Biochemist: A tryptophan on one of the target's strands lies right under the binder's first helix. The target is a DUF333 domain-containing protein from a Deltaproteobacteria bacterium, possibly just one domain, and the binder is an 85-residue minibinder.

Target: MRLLVAVGLLAACSSPAKPGPTRVERTTSEGTCENIAWSCVGTLPDGSTPWGCIEGNASQTVQYQATCTPEKAGLFALGACPRDDVIAGCTVARGSQCTTTWYLAPATRASIEDDCAKQGAKLVAP

Starting binder: SKEKRAKLYQKKFQIQNIKFQNGLDSKDFEEIFDLILKVAEELGKPAFKKNVKKLKKIIKKILKEFGKSHKDLKNVLEDLKEVID

Modelled complex:
């Protein structure tokens, strides 16, 4: 009861214009991330054939820009992962954050599904 | 083993993502990321065994620190152990 009143009080103290649902959709109907702002292509350090790619919304742009560097086996871009030859992906949406990790060969759908489950992620199709 | 190297980088990225998602802060994460990169570069080289030993040690340390409270991290670290075997 008091928790409900406390929530109501916070709403009264905040902007009175309550937009529609308070929940912002972080994922599409297919389970990938809405409003993808960045990607990190996983490469070998010599820049050869990519082994995967992770993409996400703006909430983590600064973190991934700082850590997705060639010496750490990553190529950062302001845009979505390329979808060429992806097998499947794993989406994690938590709080304001959303990322999808796309897998390439030699990963299989079965191995990707297992990886998603271990991470508490949703399996997504390309 | 190109596949093993790719799997090592993949586990590094998974651990890094879990760290960011959960707001985990420990110098041990920088150490494990550095060690994964070294081990991946050293496949088939003399330094591999030394750095695999260090990597197993830091995995155990992070499991002790965070494994009970973060099942996703525990699962990925256990997978990493299997990859380096």
């Amino acid at each position: 009861m008091r928790l409900l009143v406390a929530v109501g009080l916070l709403a009264a103290c905040s902007s009175p214009a309550k937009p529609g649902p308070t929940r912002v959709e972080r994922t599409t109907s297919e389970g990938t991330c809405e409003n993808i702002a960045w990607s990190c292509v996983g490469t070998l350090p010599d820049g050869s054939t990519p082994w995967g790619c992770i993409e996400g919304n703006a909430s983590q742009t600064v973190q991934y820009q700082a850590t997705c560097t060639p010496e750490k086996a990553g190529l950062f871009a302001l845009g979505a992962c390329p979808r060429d030859d992806v097998i499947a992906g794993c989406t994690v949406a938590r709080g304001s954050q959303c990322t999808t990790t796309w897998y390439l060969a030699p990963a299989t759908r079965a191995s990707i599904e297992d990886d998603c489950a271990k991470q508490g992620a949703k399996l997504v199709a390309p | 083993s190109k596949e093993k190297r790719a799997k090592l980088y993949q586990k590094k990225f998974q651990i890094q993502n879990i760290k960011f998602q959960n707001g985990l802060d420990s110098k041990d994460f920088e150490e494990i990321f550095d060690l994964i990169l070294k081990v991946a570069e050293e496949l088939g080289k003399p330094a591999f065994k030394k750095n695999v030993k260090k990597l197993k040690k830091i995995i155990k340390k992070i499991l002790k620190e965070f494994g009970k409270s973060h099942k996703d991290l525990k699962n990925v670290l256990e997978d990493l152990k299997e990859v380096i075997d």

What surrounds that tryptophan?

Structural biologist: It is W51, and with the target's L44, P45 and I54 it forms a hydrophobic patch. Binder helix 1 runs from there toward the target's Y64 and R94, while helix 4 meets K118 and Q119. Every structure and every shift in binding here comes from prediction, with nothing measured. Each round mutates the baseline, the best binder so far.

Biochemist: How does the first round, E3L+N17S+L37E, fare?

Structural biologist: It scores below the baseline. In helix 1, N17 touches the target's I54 and hydrogen-bonds to Y64 and T99; the shorter serine keeps only the Y64 bond. In helix 2, glutamate gives up most of L37's contact with the target's K72. Either loss could matter, while L3 still meets the target's P106.

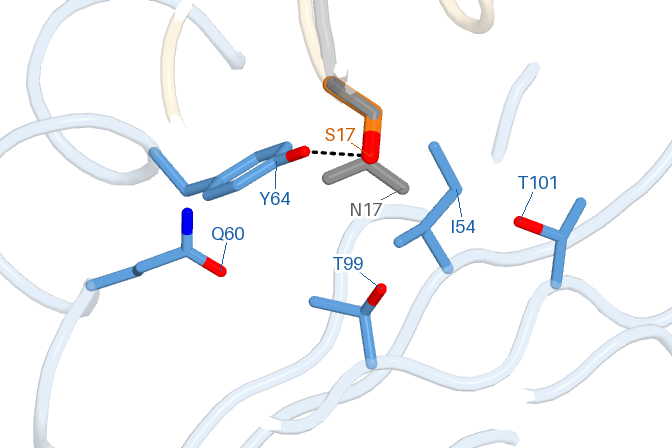
N17S near the target's I54, Y64 and T99, with the old side chain gray, the new one orange and target residues blue. Throughout, dashed lines are the polar contacts of just the one model drawn; the discussion ignores those that don't recur across predictions.

Biochemist: And A6S+Y9W+F20P, all in helix 1?

Structural biologist: Far below the baseline, with no reliable placement on the target. Originally A6 touches the target's W51, Y9 nestles among L44, P45, W51 and A73, and F20 covers Q63, Y64 and T67. Proline removes that last ring and may disrupt the helix.

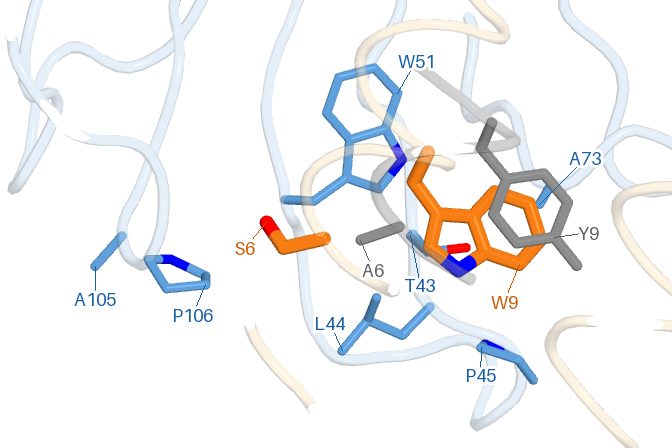
Y9W and A6S by the target's L44, P45, W51 and A73.

Biochemist: What about E3I+F13W+F20T?

Structural biologist: That scores below the baseline. The binder's W13 keeps phenylalanine's partners, C40, W51 and I54, and adds C68, but the small T20 no longer reaches the target's T67. Binder positions 6, 17 and 72 also lose contacts, which a new salt bridge from E30 to the target's K72 apparently cannot offset.

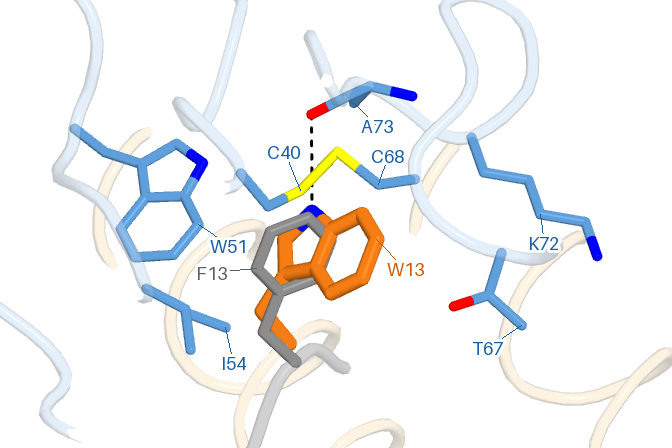
F13W among the target's C40, W51, I54 and C68.

Biochemist: Where does A6Y+Q16I+N17P land?

Structural biologist: Far below, and its position is too uncertain to read contacts. Isoleucine cannot make Q16's hydrogen bond to the target's T67, tyrosine needs much more room than alanine beside W51, and proline probably distorts helix 1.

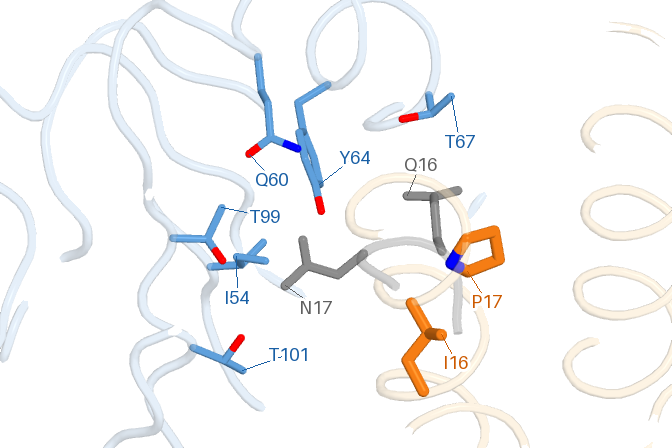
N17P and Q16I, laid onto the baseline's pose, near the target's I54, Y64, T67 and T99.

Biochemist: How about F13T+N17W+L37I?

Structural biologist: This also scores far below the baseline, without a dependable binding arrangement. Threonine offers the target's W51 and I54 less hydrophobic surface, and tryptophan puts a bulky ring where a small amide bridges Y64 and T99. Neither can be blamed alone.

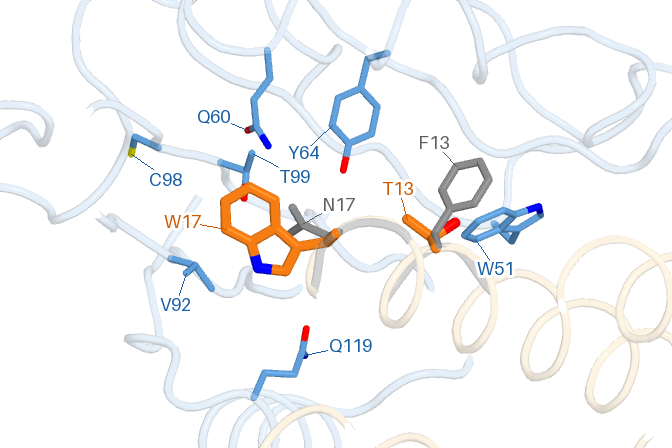
N17W and F13T, overlaid on the baseline's pose, with the target's W51, Y64 and T99.

Biochemist: What happens with K2Y+F13Y+D72T?

Structural biologist: The score falls far below the baseline, and the docking is unresolved. The binder's K2 has no steady partner to lose. Tyrosine at 13 brings a hydroxyl to a hydrophobic patch, which may be costly, and threonine cannot form the salt bridge from helix 4's D72 to the target's R94.

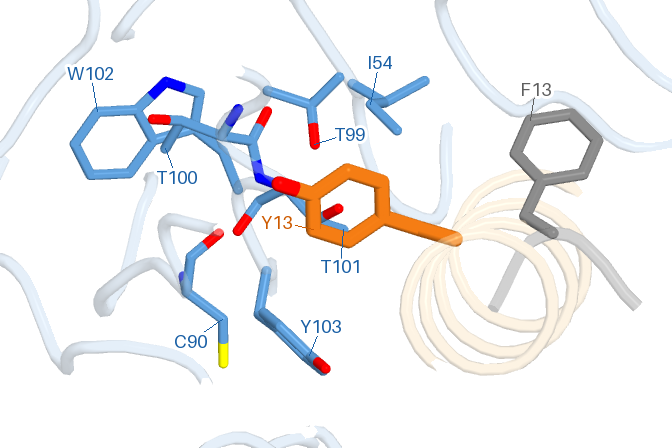
F13Y, overlaid on the baseline's pose, with the target's I54, T101 and Y103.

Biochemist: And E31K+E41K+D72N?

Structural biologist: It scores about level, so the baseline stays. Neither new lysine in helix 2 engages the target steadily. The binder's N72 trades the R94 salt bridge for a hydrogen bond to the backbone of the target's Q119, suggesting that the bridge is dispensable.

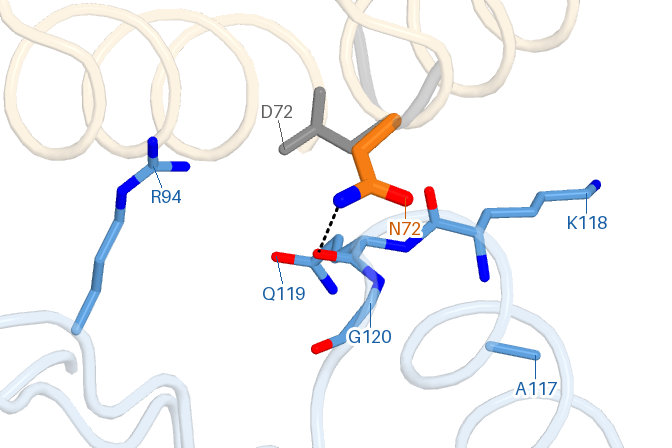
D72N near the target's R94 and Q119.

Biochemist: What comes of R5F+Y9I+F20Y?

Structural biologist: A score far below the baseline, and no trustworthy complex. The binder's R5 normally lies against the target's L44. Branched isoleucine may fill Y9's niche poorly compared with a flat ring, though the new ring at 5 or the hydroxyl at 20 could also contribute.

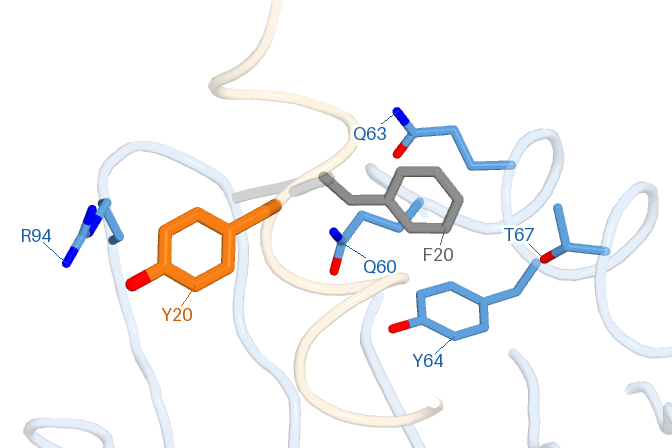
F20Y, laid onto the baseline's pose, beside the target's Q63, Y64 and T67.

Biochemist: How does Q14H+N17Q+D72I do?

Structural biologist: It scores far below. Helix 1's Q14 hydrogen-bonds to the target's Y103 and D115, and histidine keeps only the Y103 bond. The longer Q17 leaves I54 and Y64, bonding to T99 and T101, while I72 can make no polar side-chain link. Weakening this polar network is a plausible cause.

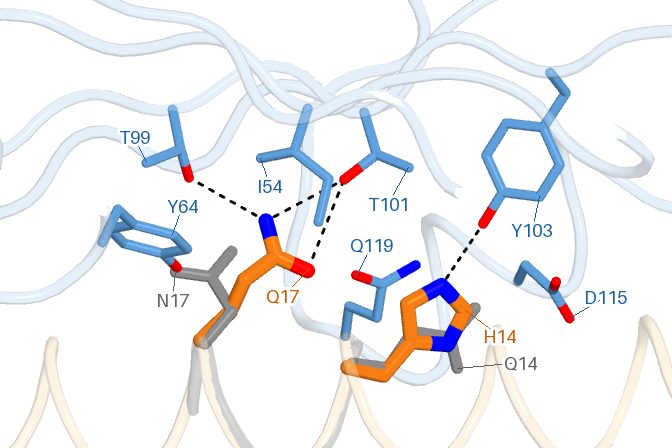
N17Q and Q14H with the target's Y64, T99, T101, Y103 and D115.

Biochemist: What about R5M+N17H+F20W?

Structural biologist: Again far below the baseline, and the contacts don't explain it. The binder's M5 adds the target's P45, H17 bonds to Y64 and T101, and W20 keeps all of phenylalanine's partners. The binder's D79 does approach the like-charged D114, but that alone is thin evidence.

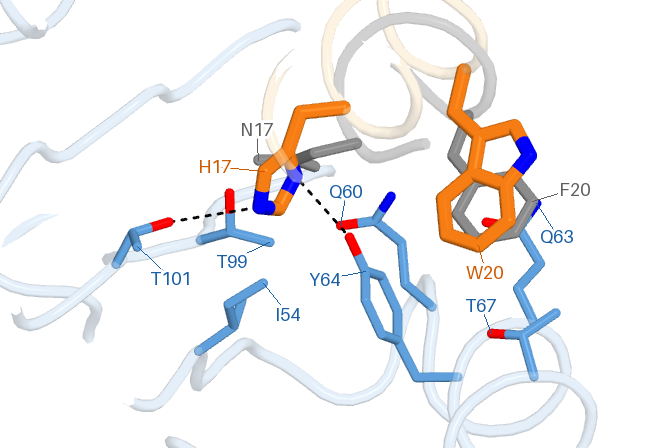
N17H and F20W near the target's Q63, Y64, T67 and T101.

Biochemist: And Q14Y+F20N+E41M?

Structural biologist: Its score sits far below the baseline. The binder's Y14 preserves both hydrogen bonds and M41 gains a firmer contact with the target's P45. However, N20 touches only Y64, abandoning Q63 and T67. I suspect that lost coverage, though the bulk at 14 could matter too.

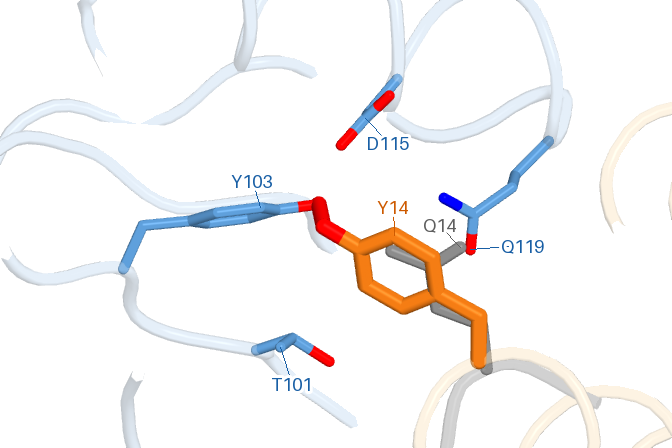
Q14Y beside the target's Y103, D115 and Q119.

Biochemist: Where does Y9F+K12L+N17R come out?

Structural biologist: Roughly even with the baseline, which stands. The binder's F9 loses the target's P45 but holds L44, W51 and A73, so the hydroxyl looks optional. L12 has no steady partner. R17 keeps I54 and reaches V92 and Q119, perhaps compensating for asparagine's lost hydrogen bonds.

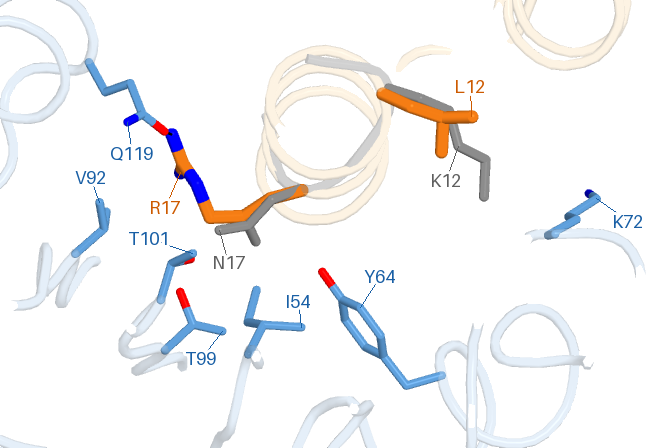
N17R and K12L with the target's I54, K72, V92 and Q119.

Biochemist: What does F13M+N22Y+D72N give?

Structural biologist: It scores above the baseline and replaces it. Flexible, hydrophobic M13 retains the target's W51 and I54 while releasing C40. At binder position 22, a hydrogen bond to R94 gives way to a tyrosine resting against it, a pairing that suits arginine. N72 again bonds to Q119's backbone. Since D72N appeared in a level round, the other two are likelier sources of the gain.

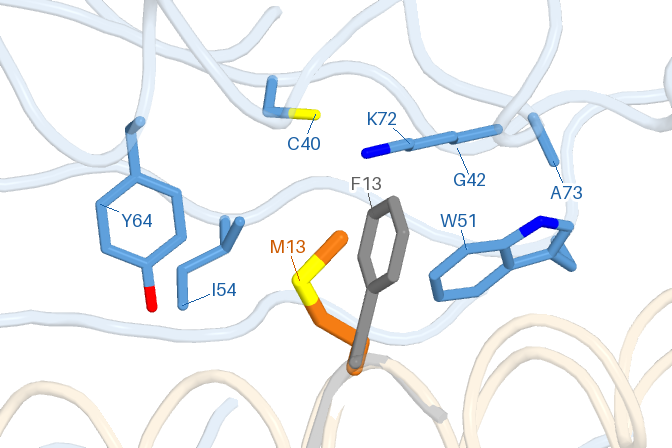
F13M among the target's C40, W51 and I54.

Biochemist: From that baseline, how does R5F+Y9L+Q16R fare?

Structural biologist: It scores far below, with no convincing fit to the target. Leucine, like isoleucine earlier, removes the ring beside the target's W51, but both variants also carry R5F, so the effects are entangled. Arginine also puts a charge where Q16 touches the target's T67.

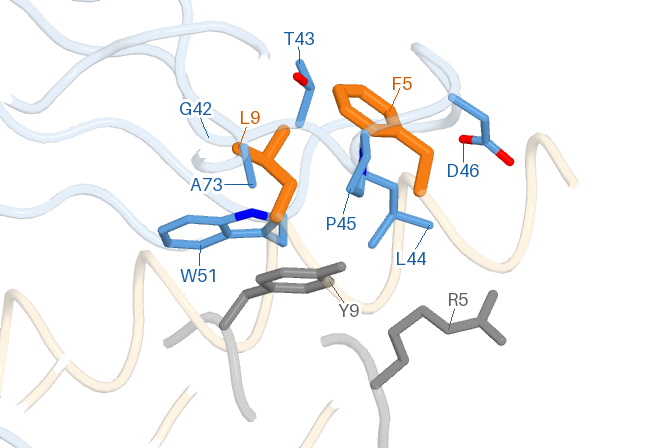
Y9L and R5F, laid onto the baseline's pose, near the target's L44, P45 and W51.

Biochemist: And K11E+Q14L+Q21A?

Structural biologist: Far below the baseline, with the binding mode left uncertain. The target's D115 normally takes a salt bridge from K11 and a hydrogen bond from Q14. It would now face an acid and a leucine, a likely mismatch. Alanine also trims the side chain that meets the target's V92.

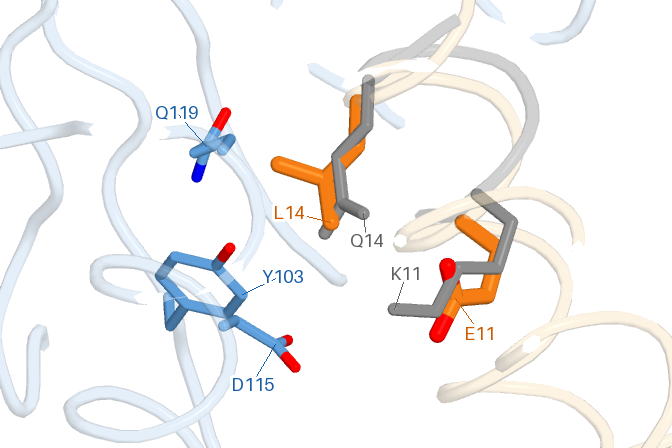
Q14L and K11E with the target's Y103, D115 and Q119.

Biochemist: How about K2E+Q10I+Q21M?

Structural biologist: That scores above the baseline and is carried forward. The binder's M21 keeps V92 and the backbone bond to R94, then spreads across the target's Q97, C98 and T99, adding a backbone bond to Q97. I10 offers W51 and Y103 a nonpolar surface, and E2 now touches L44, though N72 loses its hydrogen bond. Methionine makes the most visible change, but all three may help.

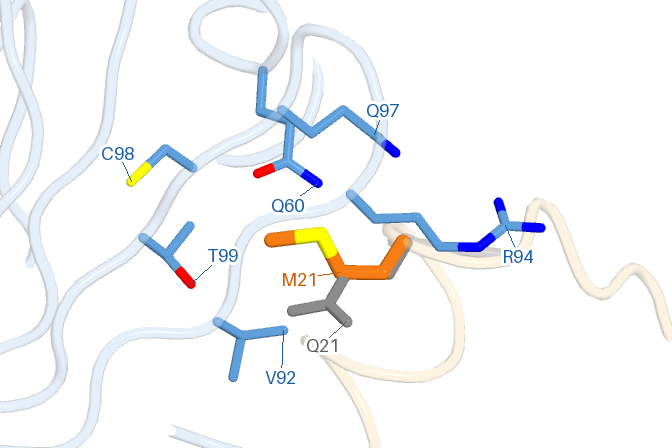
Q21M against the target's V92, R94, Q97, C98 and T99.

Biochemist: What happens with F20W+M21L+Y22H?

Structural biologist: It scores far below the baseline. The binder's shorter L21 loses the target's C98 and T99 and the backbone bond to Q97. H22 still meets R94 and W20 keeps the same partners, yet N17 slips off the target's I54. Both variants with F20W fare badly, so its bulk is suspect too.

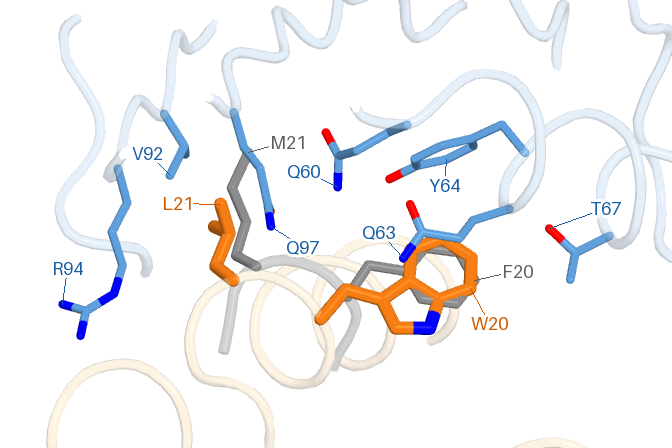
M21L and F20W with the target's Y64, T67, V92, R94 and Q97.

Biochemist: Which design is best overall?

Structural biologist: The one carrying K2E+Q10I+F13M+Q21M+N22Y+D72N. It scores above the start, and its interface is predicted with confidence.

Final binder: SEEKRAKLYIKKMQIQNIKFMYGLDSKDFEEIFDLILKVAEELGKPAFKKNVKKLKKIIKKILKEFGKSHKNLKNVLEDLKEVID

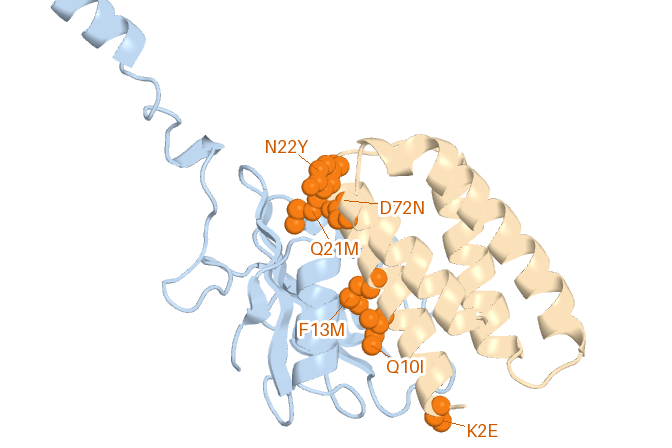
The final complex, target pale blue and binder pale orange, with side chains that differ from the start as orange spheres.

Biochemist: So what does this target want from a binder?

Structural biologist: The predictions favor an unbroken helix 1 carrying most of the interface, although grouped mutations leave individual credit uncertain. Around the target's W51, they favor tyrosine or phenylalanine at binder position 9, isoleucine at 10 and methionine at 13. K11 and Q14 suit the target's D115, and asparagine at 17 bridges Y64 and T99, with arginine a possible alternative.

Further along, they favor phenylalanine at 20 over the target's Y64, methionine at 21 along the strands by V92 and Q97, and tyrosine at 22 against R94. In helix 4, asparagine serves at 72, while N75 and D79 meet the target's K118. Avoid prolines in helix 1, an acid facing D115, aliphatic residues or tryptophan at 9, and either smaller or larger side chains at 20, even when they seem to preserve the contacts.